Target: AAA-ATPase-like domain-containing protein, from Erysipelotrichales

Target sequence: MSAPGVLSEFFDCTKDAKTLFKDTAIMNTEYASARNQYPTIFLSFADCKGRNDDIKISIFYLLRTKMAEYLNLLDNENVDGDLKERYQMIYRALAGETDFTRIQFSIVLMCELLYKVYGKPVILLIDE

Starting binder sequence: MSEKDIDFIRKLIKKILKKIYESKLKIKVIIFGPDGDDIYTFTTPNADFPDPFKDATEILKLLQ

Modelled complex:
């Protein structure tokens, strides 16, 4: 498991890594209380290959796919209509060619959404 | 991944970090370099993570 993948399993509040880390040194430290307590977004660009001019397309697909994981959260009671509309607008835009600005909004919108739903600071893991 | 692609990804990450900073959201970003040599951490100024939340390198050592 990659280093960012291990951190995602440890921190992500949507997962339960009790068994995975039961016998690790971290469970004997003050960090143990942080296990699975934070909304966590894992984005890996390592698989975005660009021997041609297609890396932008791979990035759009990656971000749209990640945003799709959270679509079910848009109906959460803590998510207002403005956030829902902005999220859906960017999600749909990523299905086609779009500019660099929309890419930047996709990640911030995911962070905003998870913060509103879970009420906790968000951990963003990026693998280059 | 080519040097061209790595450069593009790094420019994108810089723009993402700027947007995160401007968002005023409570976010901790941990970035892993392409050859695994570097781990970069950025925490927004208004993030109030608990005390045990330290350097990702220390956490990774403890997870082994």
């Amino acid at each position: 498991m990659s280093a960012p993948g291990v951190l995602s399993e440890f921190f992500d509040c949507t997962k339960d890594a009790k068994t995975l880390f039961k016998d690790t040194a971290i469970m004997n430290t003050e960090y143990a209380s942080a296990r699975n307590q934070y909304p966590t977004i894992f984005l890996s660009f390592a698989d975005c290959k660009g021997r041609n001019d297609d890396i932008k397309i791979s990035i759009f697909y990656l971000l749209r796919t990640k945003m799709a994981e959270y679509l079910n959260l848009l109906d959460n009671e803590n998510v207002d209509g403005d956030l829902k509309e902005r999220y859906q607008m960017i999600y749909r835009a990523l299905a086609g060619e779009t500019d660099f600005t929309r890419i930047q909004f996709s990640i911030v919108l995911m962070c905003e959404l998870l913060y509103k739903v879970y009420g906790k600071p968000v951990i963003l893991l990026i693998d280059e | 991944m080519s040097e061209k692609d790595i450069d593009f990804i790094r420019k994108l990450i810089k723009k993402i970090l700027k947007k995160i900073y401007e968002s005023k959201l409570k976010i901790k970003v941990i970035i892993f370099g392409p050859d695994g040599d570097d781990i970069y951490t950025f925490t927004t100024p208004n993030a109030d993570f608990p005390d045990p939340f330290k350097d990702a390198t220390e956490i990774l050592k403890l997870l082994q």

The structures and the effects described here are all computed, and no experiment has confirmed any of them.

## Trial 1: positions 8, 26 and 28

The model suggests that phenylalanine 8 to leucine, lysine 26 to proline and lysine 28 to methionine together leave affinity for the target higher than before. Position 8 is on the binder's first helix, where Phe8 touches target Ile55, Lys56, Ile59 and Phe100; Leu8 keeps only Lys56 and Phe100. In the loop before the first strand, Pro26 retains Lys26's contacts with Tyr115 and Pro121 and its backbone pairing with Val122. On the strand, Met28 keeps the backbone bonds to Val122 and Leu124 and adds a contact with Ile123. An apolar side chain probably suits Ile123 better than a charged one, but the trial can't say which replacement earns the gain. All three enter the parent.

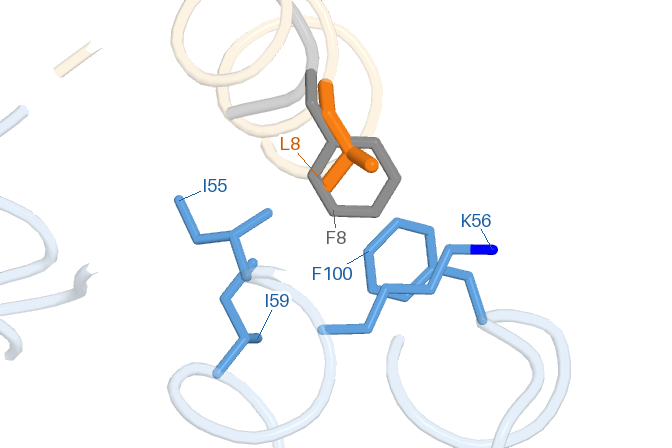
Phenylalanine 8 to leucine, with the old side chain gray, the new one orange and target residues Ile55, Lys56, Ile59 and Phe100 blue. Only one of the repeated predictions is pictured each time, with dashes for its possible hydrogen bonds; a bond that most other predictions lack is treated as absent in the text.

## Trial 2: positions 26 and 60

Swap in proline 26 to alanine and leucine 60 to valine, and the binder is predicted to end up weaker. Pro26 rests against target Tyr115 and Pro121, and Ala26 keeps only Pro121, though its backbone still bonds to Val122. On the second helix, Leu60 reaches target Ala3, Val6 and Leu7, while Val60 holds only Leu7. Both new side chains are smaller and probably bury less apolar surface. Their separate shares are unknown, and the parent is unchanged.

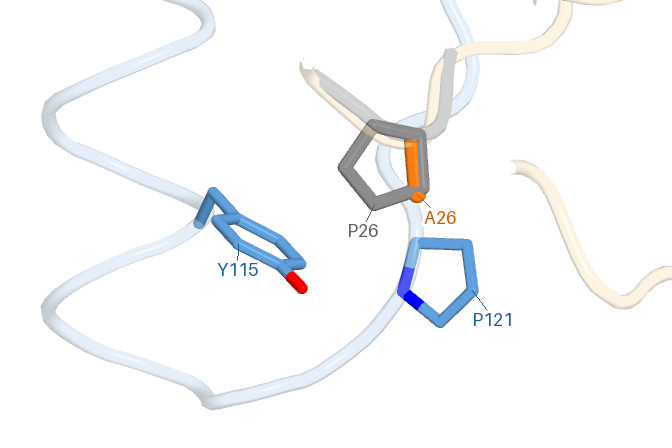
Proline 26 to alanine, beside target residues Tyr115 and Pro121.

## Trial 3: positions 52 and 53

Of the two, the parent and the candidate with proline 52 to lysine and phenylalanine 53 to leucine, the better predicted binder of the target is the candidate. Both positions lie in the loop leading into the second helix. Pro52 sits against target Glu30 and Tyr31, and so does Lys52. Phe53 meets Tyr31, Ala34 and Tyr38, and Leu53 meets the same three. With the local contacts preserved, the contact pattern doesn't explain the gain, nor does it separate the two replacements. Both are carried forward in the new parent.

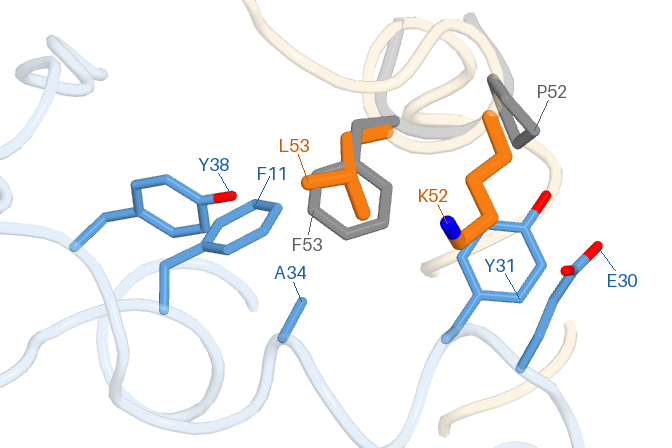
Phenylalanine 53 to leucine and proline 52 to lysine, with target residues Phe11, Glu30, Tyr31, Ala34 and Tyr38.

## Trial 4: positions 9 and 19

For the candidate with isoleucine 9 to valine and lysine 19 to glutamate, the predicted binding affinity holds steady. Both residues are on the first helix. Ile9 touches target Phe45 and Ile55; the shorter Val9 keeps Phe45 alone. Lys19 lies along Gln104, Phe105 and Val108, whereas Glu19 gives up Val108 and forms a hydrogen bond with Gln104. That polar neighbor can plausibly accommodate either charge at position 19. The parent stays in place.

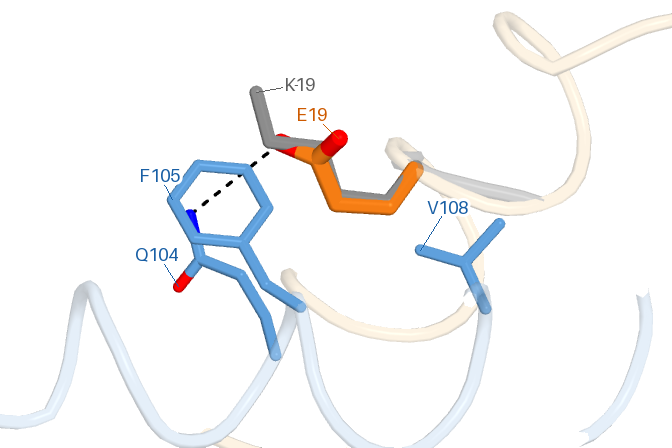
Lysine 19 to glutamate, near target residues Gln104, Phe105 and Val108.

## Trial 5: positions 26, 63 and 64

The model suggests that proline 26 to isoleucine, leucine 63 to tryptophan and glutamine 64 to threonine leave affinity for the target far lower than before. Leu63, near the end of the second helix, nestles among target Val6, Phe10, Phe21 and Ile26. Trp63 loses Phe10 and Ile26 and touches Thr24 instead. Thr64 gains Ala3 and Val6, where Gln64 only grazes Thr24. Ile26 drops Tyr115 but keeps the backbone bond to Val122. Elsewhere, Glu58 and Leu62 lose contact with Tyr31. Tryptophan may simply be too bulky for the space leucine fills, though the three replacements can't be untangled. None is kept.

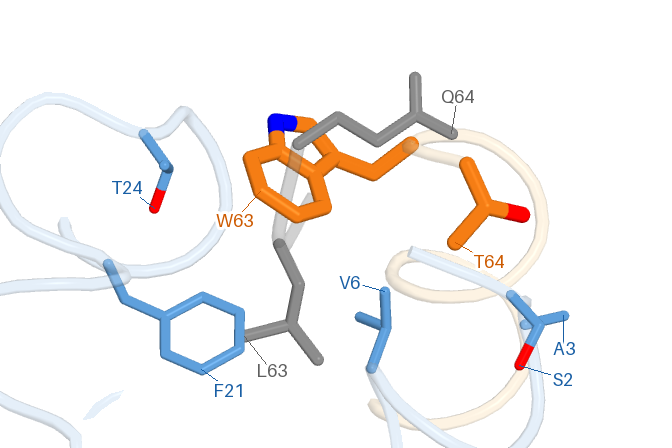
Leucine 63 to tryptophan and glutamine 64 to threonine, with the old binder laid onto the new pose and target residues Ser2, Ala3, Val6, Phe21 and Thr24.

## Trial 6: positions 19, 20 and 27

Swap in lysine 19 to glutamate, isoleucine 20 to leucine and isoleucine 27 to valine, and the binder is predicted to bind just like the parent. Glu19 retains only Gln104 of Lys19's three target neighbors. Farther along the first helix, Ile20 makes marginal contact with Ile107, Val108 and Leu124; Leu20 settles more firmly against Val108 and Cys111. On the first strand, Val27 keeps Ile27's contacts with Cys111 and Val122. Leucine and valine preserve the apolar character of their sites, which may be enough here. The parent carries on unchanged.

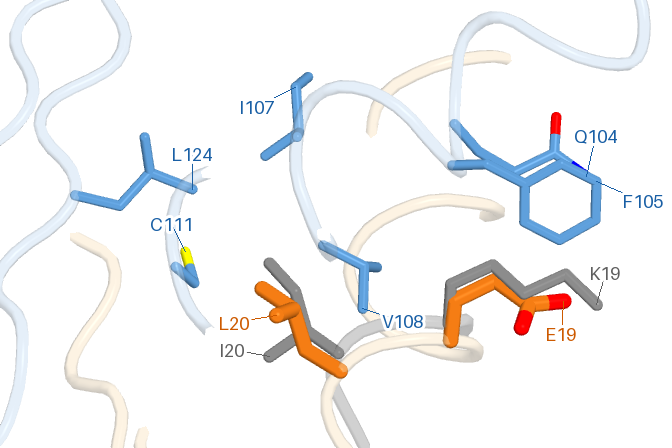
Lysine 19 to glutamate and isoleucine 20 to leucine, with target residues Gln104, Phe105, Ile107, Val108, Cys111 and Leu124.

## Trial 7: positions 15, 33 and 41

Of the two, the parent and the candidate with lysine 15 to aspartate, glycine 33 to serine and threonine 41 to valine, neither is the better predicted binder of the target. Position 15, on the first helix, has only a marginal contact with target Gln104, as lysine or as aspartate. Position 33, in the loop after the first strand, is similarly marginal to Glu128 with either residue. Position 41, on the second strand, has no steady target contact before or after. Such peripheral sites probably have little influence on the interface. The parent remains.

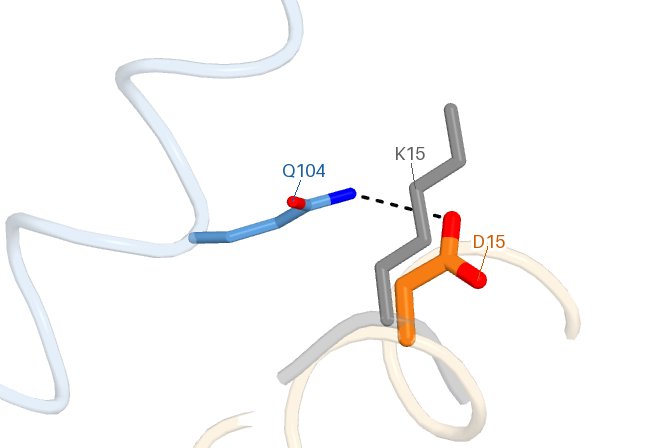
Lysine 15 to aspartate, near target residue Gln104.

## Trial 8: positions 15 and 27

For the candidate with lysine 15 to aspartate and isoleucine 27 to valine, the predicted binding affinity holds steady. Asp15 again makes only a slight contact with target Gln104, much as Lys15 does. Val27 stays against Cys111 and Val122, just as Ile27 does. Valine is smaller but still apolar, which probably suffices beside these two residues. Neither replacement is adopted.

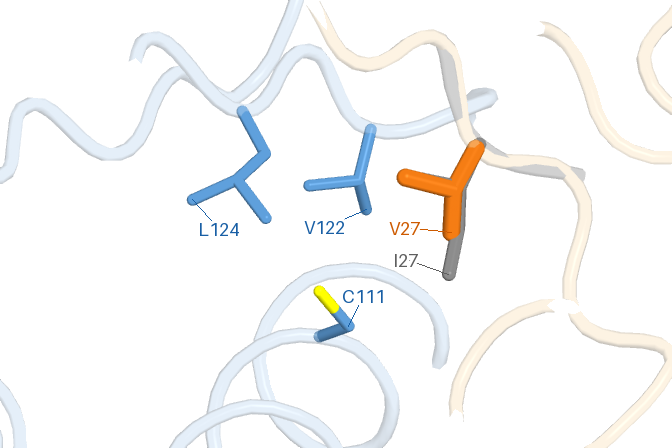
Isoleucine 27 to valine, with target residues Cys111, Val122 and Leu124.

## Trial 9: positions 20, 31 and 63

The model suggests that isoleucine 20 to leucine, isoleucine 31 to valine and leucine 63 to alanine leave affinity for the target where it was. Leu20 touches Val108 and Cys111 more firmly than Ile20 does. Val31, on the first strand, keeps Glu128 but loses Ile126. Ala63 retains Phe21 and Ile26 and gives up Val6 and Phe10. Small gains elsewhere, including Ile30 against Leu7 and Ile59 against Phe11, may offset that lost surface. The parent is still the one to beat.

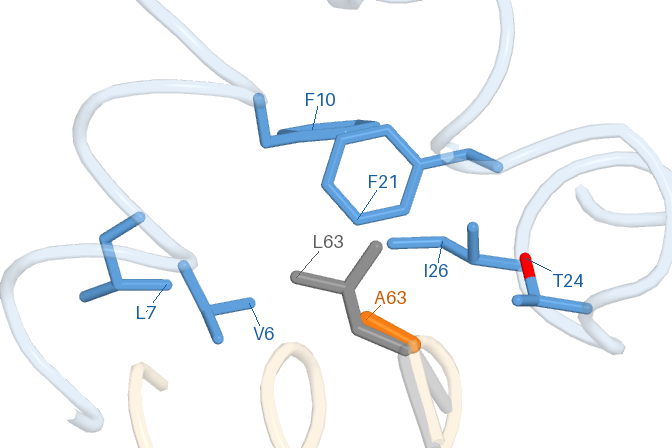
Leucine 63 to alanine, with target residues Val6, Leu7, Phe10, Phe21, Thr24 and Ile26.

## Trial 10: positions 26, 30 and 63

Swap in proline 26 to arginine, isoleucine 30 to valine and leucine 63 to methionine, and the binder is predicted to perform just like the parent. Arg26 loses Tyr115 but keeps Pro121 and the backbone bond to Val122. Val30, in the middle of the first strand, preserves Ile30's contact with Leu125 and its backbone bonds to Leu124 and Ile126. Met63 exchanges Val6 for Leu7 while staying with Phe10, Phe21 and Ile26. Methionine is apolar and flexible, so it can plausibly fill much of leucine's space. The parent goes forward as it is.

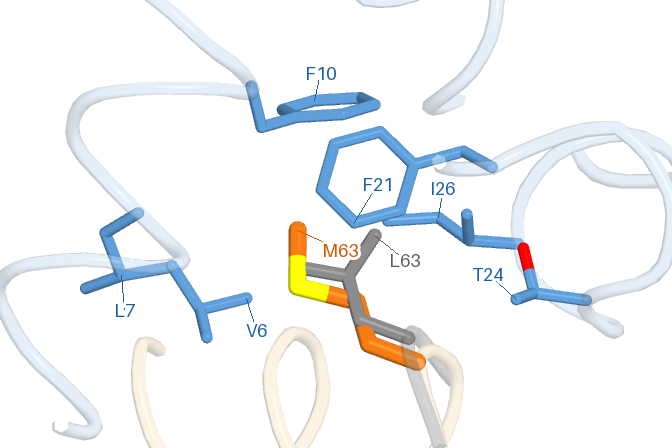
Leucine 63 to methionine, with target residues Val6, Leu7, Phe10, Phe21, Thr24 and Ile26.

## Trial 11: positions 32 and 62

Of the two, the parent and the candidate with phenylalanine 32 to leucine and leucine 62 to arginine, the better predicted binder of the target is the parent. Phe32, at the end of the first strand, covers target Ala3, Pro4 and Leu7. Leu32 loses Ala3 but keeps the backbone bonds to Ile126 and Glu128. The change at position 62, on the second helix, is more drastic: Leu62 rests on Ile26, Thr29 and Tyr31 and bonds through its backbone to Ala25 and Ile26, while Arg62 has no steady target contact. A charged side chain is probably a poor substitute in this largely apolar spot, though the trial doesn't isolate it.

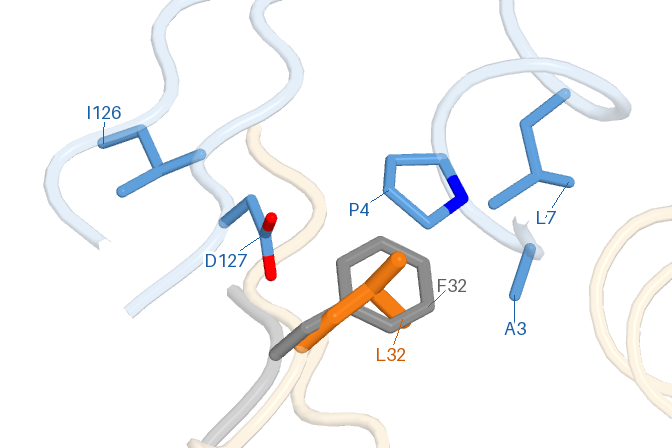
Phenylalanine 32 to leucine, with target residues Ala3, Pro4, Leu7, Ile126 and Asp127.

## Trial 12: positions 13, 30 and 49

For the candidate with isoleucine 13 to tryptophan, isoleucine 30 to methionine and phenylalanine 49 to tyrosine, the predicted binding affinity declines. Trp13, on the first helix, trades Glu128 for Phe45 and Ile107 and keeps Ile126. Met30 adds Phe11 to Leu125 and holds its strand pairing. In the loop before the second helix, Tyr49 loses Ile123 but gains a hydrogen bond to the backbone of Val122. Meanwhile Ile9 and Leu12 both lose Phe45. The larger Trp13 may crowd them out, but no single replacement can be blamed. The parent survives intact.

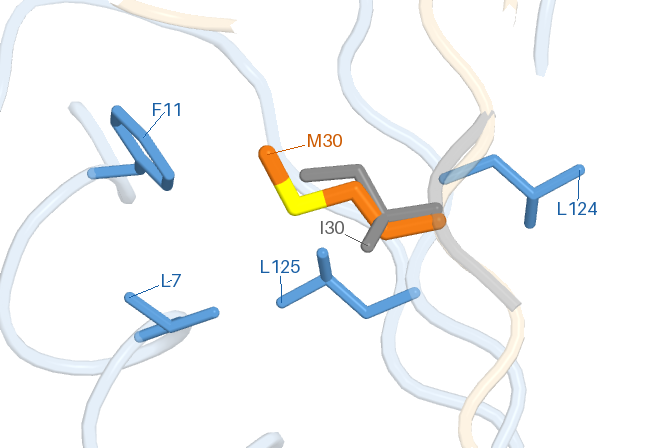
Isoleucine 30 to methionine, with target residues Leu7, Phe11, Leu124 and Leu125.

## Trial 13: positions 8, 42 and 52

The model suggests that leucine 8 to phenylalanine, phenylalanine 42 to tyrosine and lysine 52 to glutamate leave affinity for the target where it was. Phe8 regains Ile59 alongside Lys56 and Phe100. Position 42, on the second strand, has no steady target contact with either residue. Glu52 keeps Tyr31 but loses Glu30, perhaps because the two like charges repel. Even so, the combination costs nothing overall, and the parent keeps Leu8 and Lys52.

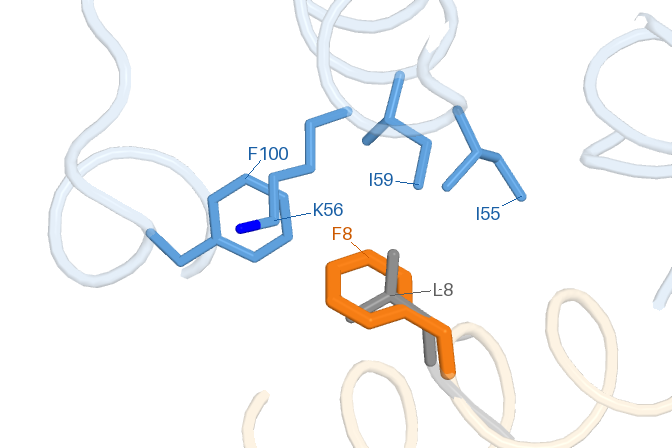
Leucine 8 to phenylalanine, with target residues Ile55, Lys56, Ile59 and Phe100.

## Trial 14: positions 19, 34 and 49

Swap in lysine 19 to histidine, proline 34 to glutamate and phenylalanine 49 to valine, and the binder is predicted to bind as the parent does. His19 forms a hydrogen bond with target Gln104 and stays beside Phe105, losing Val108. Glu34, in the loop after the first strand, retains only a faint contact with Glu128, where Pro34 sits closer. Val49 keeps Pro121 but gives up Tyr38 and Ile123, as expected for a smaller side chain. Leu53 gains Phe11, which might compensate in part. The parent is retained.

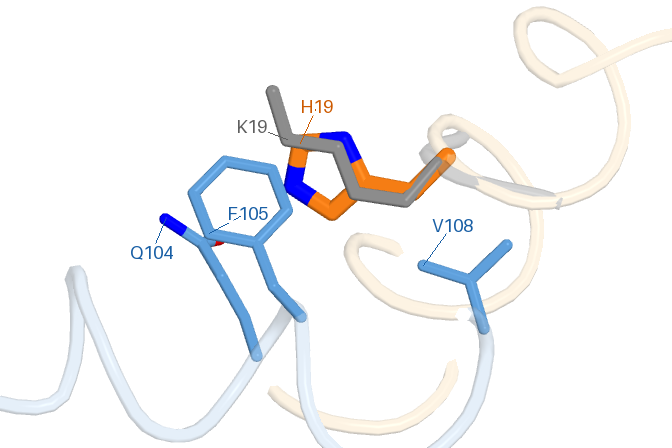
Lysine 19 to histidine, with target residues Gln104, Phe105 and Val108.

## Trial 15: positions 31 and 57

Of the two, the parent and the candidate with isoleucine 31 to valine and threonine 57 to arginine, neither is the better predicted binder of the target. Val31 loses Ile126 and keeps Glu128, while neighboring Val29 picks up Ile126. That exchange may balance the smaller side chain. Position 57, on the second helix, has no steady target contact as threonine or arginine. The parent continues unaltered.

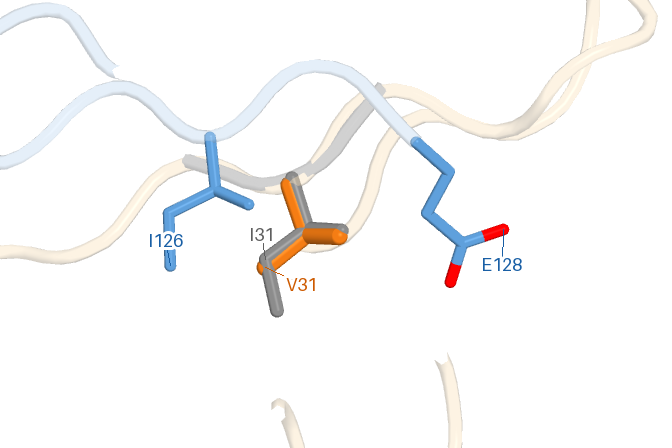
Isoleucine 31 to valine, with target residues Ile126 and Glu128.

## Trial 16: positions 7 and 20

For the candidate with aspartate 7 to lysine and isoleucine 20 to leucine, the predicted binding affinity holds steady. Position 7, on the first helix, has no steady target contact with either charge. Leu20 again improves on Ile20's marginal contacts by settling against Val108 and Cys111. The two side chains are equally apolar and similar in size, which probably explains why the exchange matters little. Neither change enters the parent.

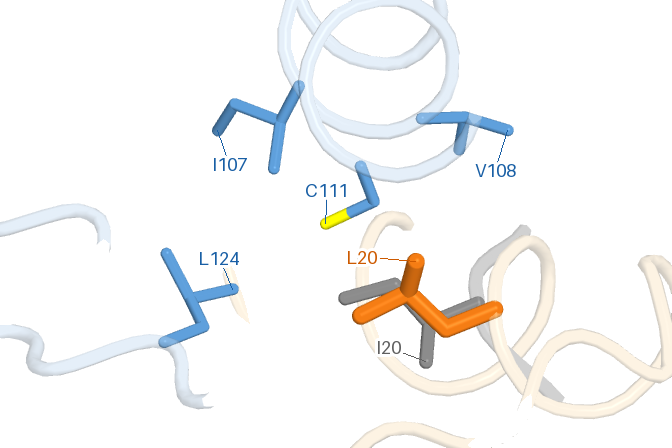
Isoleucine 20 to leucine, with target residues Ile107, Val108, Cys111 and Leu124.

## Trial 17: positions 19 and 20

The model suggests that lysine 19 to glutamate and isoleucine 20 to leucine leave affinity for the target where it was. Glu19 keeps Gln104 and loses Phe105 and Val108. Leu20, one residue along, contacts Val108 and Cys111. The apolar contact gained at position 20 may offset what position 19 gives up. The parent holds its place.

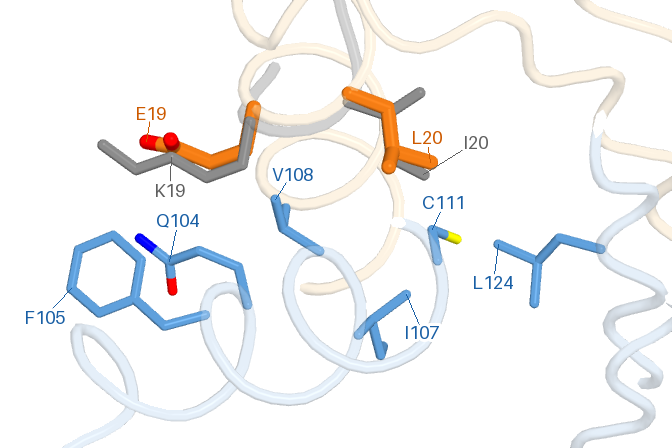
Lysine 19 to glutamate and isoleucine 20 to leucine, with target residues Gln104, Phe105, Ile107, Val108, Cys111 and Leu124.

## Trial 18: positions 5, 15 and 23

Swap in aspartate 5 to glutamate, lysine 15 to arginine and serine 23 to valine, and the binder is predicted to be no stronger or weaker than the parent. Glu5, near the start of the first helix, stays against target Ile55 but brings its negative charge close to target Asp53. Arg15 makes only slight contact with Thr101 and Gln104. Val23, at the helix's far end, gains a firmer apolar contact with Val108. That gain may offset some repulsion at position 5, though the trial doesn't separate them. The parent is kept.

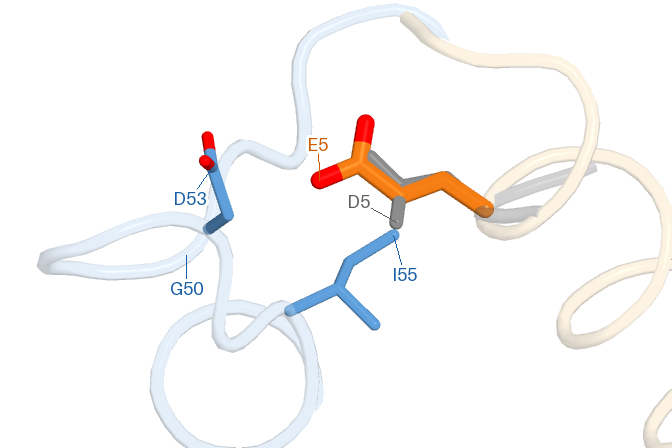
Aspartate 5 to glutamate, with target residues Gly50, Asp53 and Ile55.

## Trial 19: positions 15, 19 and 33

Of the two, the parent and the candidate with lysine 15 to glutamate, lysine 19 to glutamate and glycine 33 to serine, neither is the better predicted binder of the target. Glu15 remains marginal to Gln104. Glu19 keeps Gln104 and Phe105 but loses Val108. Ser33 makes only slight contact with Asp127 and Glu128. Reversing two charges has no visible cost, perhaps because Gln104 is polar but uncharged. The parent stands.

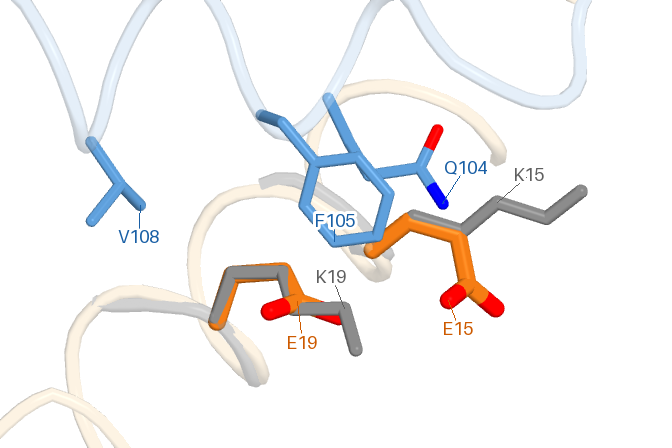
Lysine 19 to glutamate and lysine 15 to glutamate, with target residues Gln104, Phe105 and Val108.

## The final design

The overall best is the parent established in trial 3, with Leu8, Pro26, Met28, Lys52 and Leu53. It is predicted to bind far better than the starting design.

Final binder sequence: MSEKDIDLIRKLIKKILKKIYESKLPIMVIIFGPDGDDIYTFTTPNADFPDKLKDATEILKLLQ

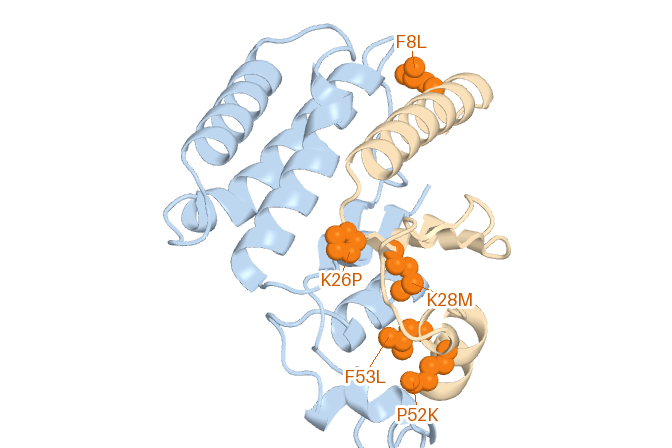
The whole final complex, with the target pale blue, the binder pale orange and the side chains that differ from the start shown as orange spheres.

## What this target wants from a binder

The predictions favor a binder strand that pairs through its backbone with target residues 122 to 128, carrying apolar side chains at 27 to 32. Valine is tolerated at 27, 30 and 31. Methionine 28 arrives with a gain, while methionine 30 and leucine 32 appear only in weaker combinations.

They also favor an apolar second helix. Leucine at 60 and 62 looks worth keeping, since valine 60 and arginine 62 each belong to a weaker candidate. Position 63 accepts leucine, methionine or alanine, but tryptophan there accompanies the largest predicted loss.

On the first helix, apolar residues at 8, 9, 12, 13 and 16 face the target. Position 8 takes leucine or phenylalanine, 9 tolerates valine, and tryptophan 13 is best treated with caution. Arg10 forms a salt bridge with target Glu128 and is never varied, so its importance is untested. Positions 15 and 19 accept either charge.

In the loops, proline 26 and the lysine 52 and leucine 53 pair accompany gains, but their individual contributions remain unresolved. Arginine 26 and glutamate 52 also appear in candidates that match the parent, so neither site demands one particular residue. The clearest things to avoid are a charge at 62 and excess bulk at 63, with the reservation that both were tested only alongside other replacements.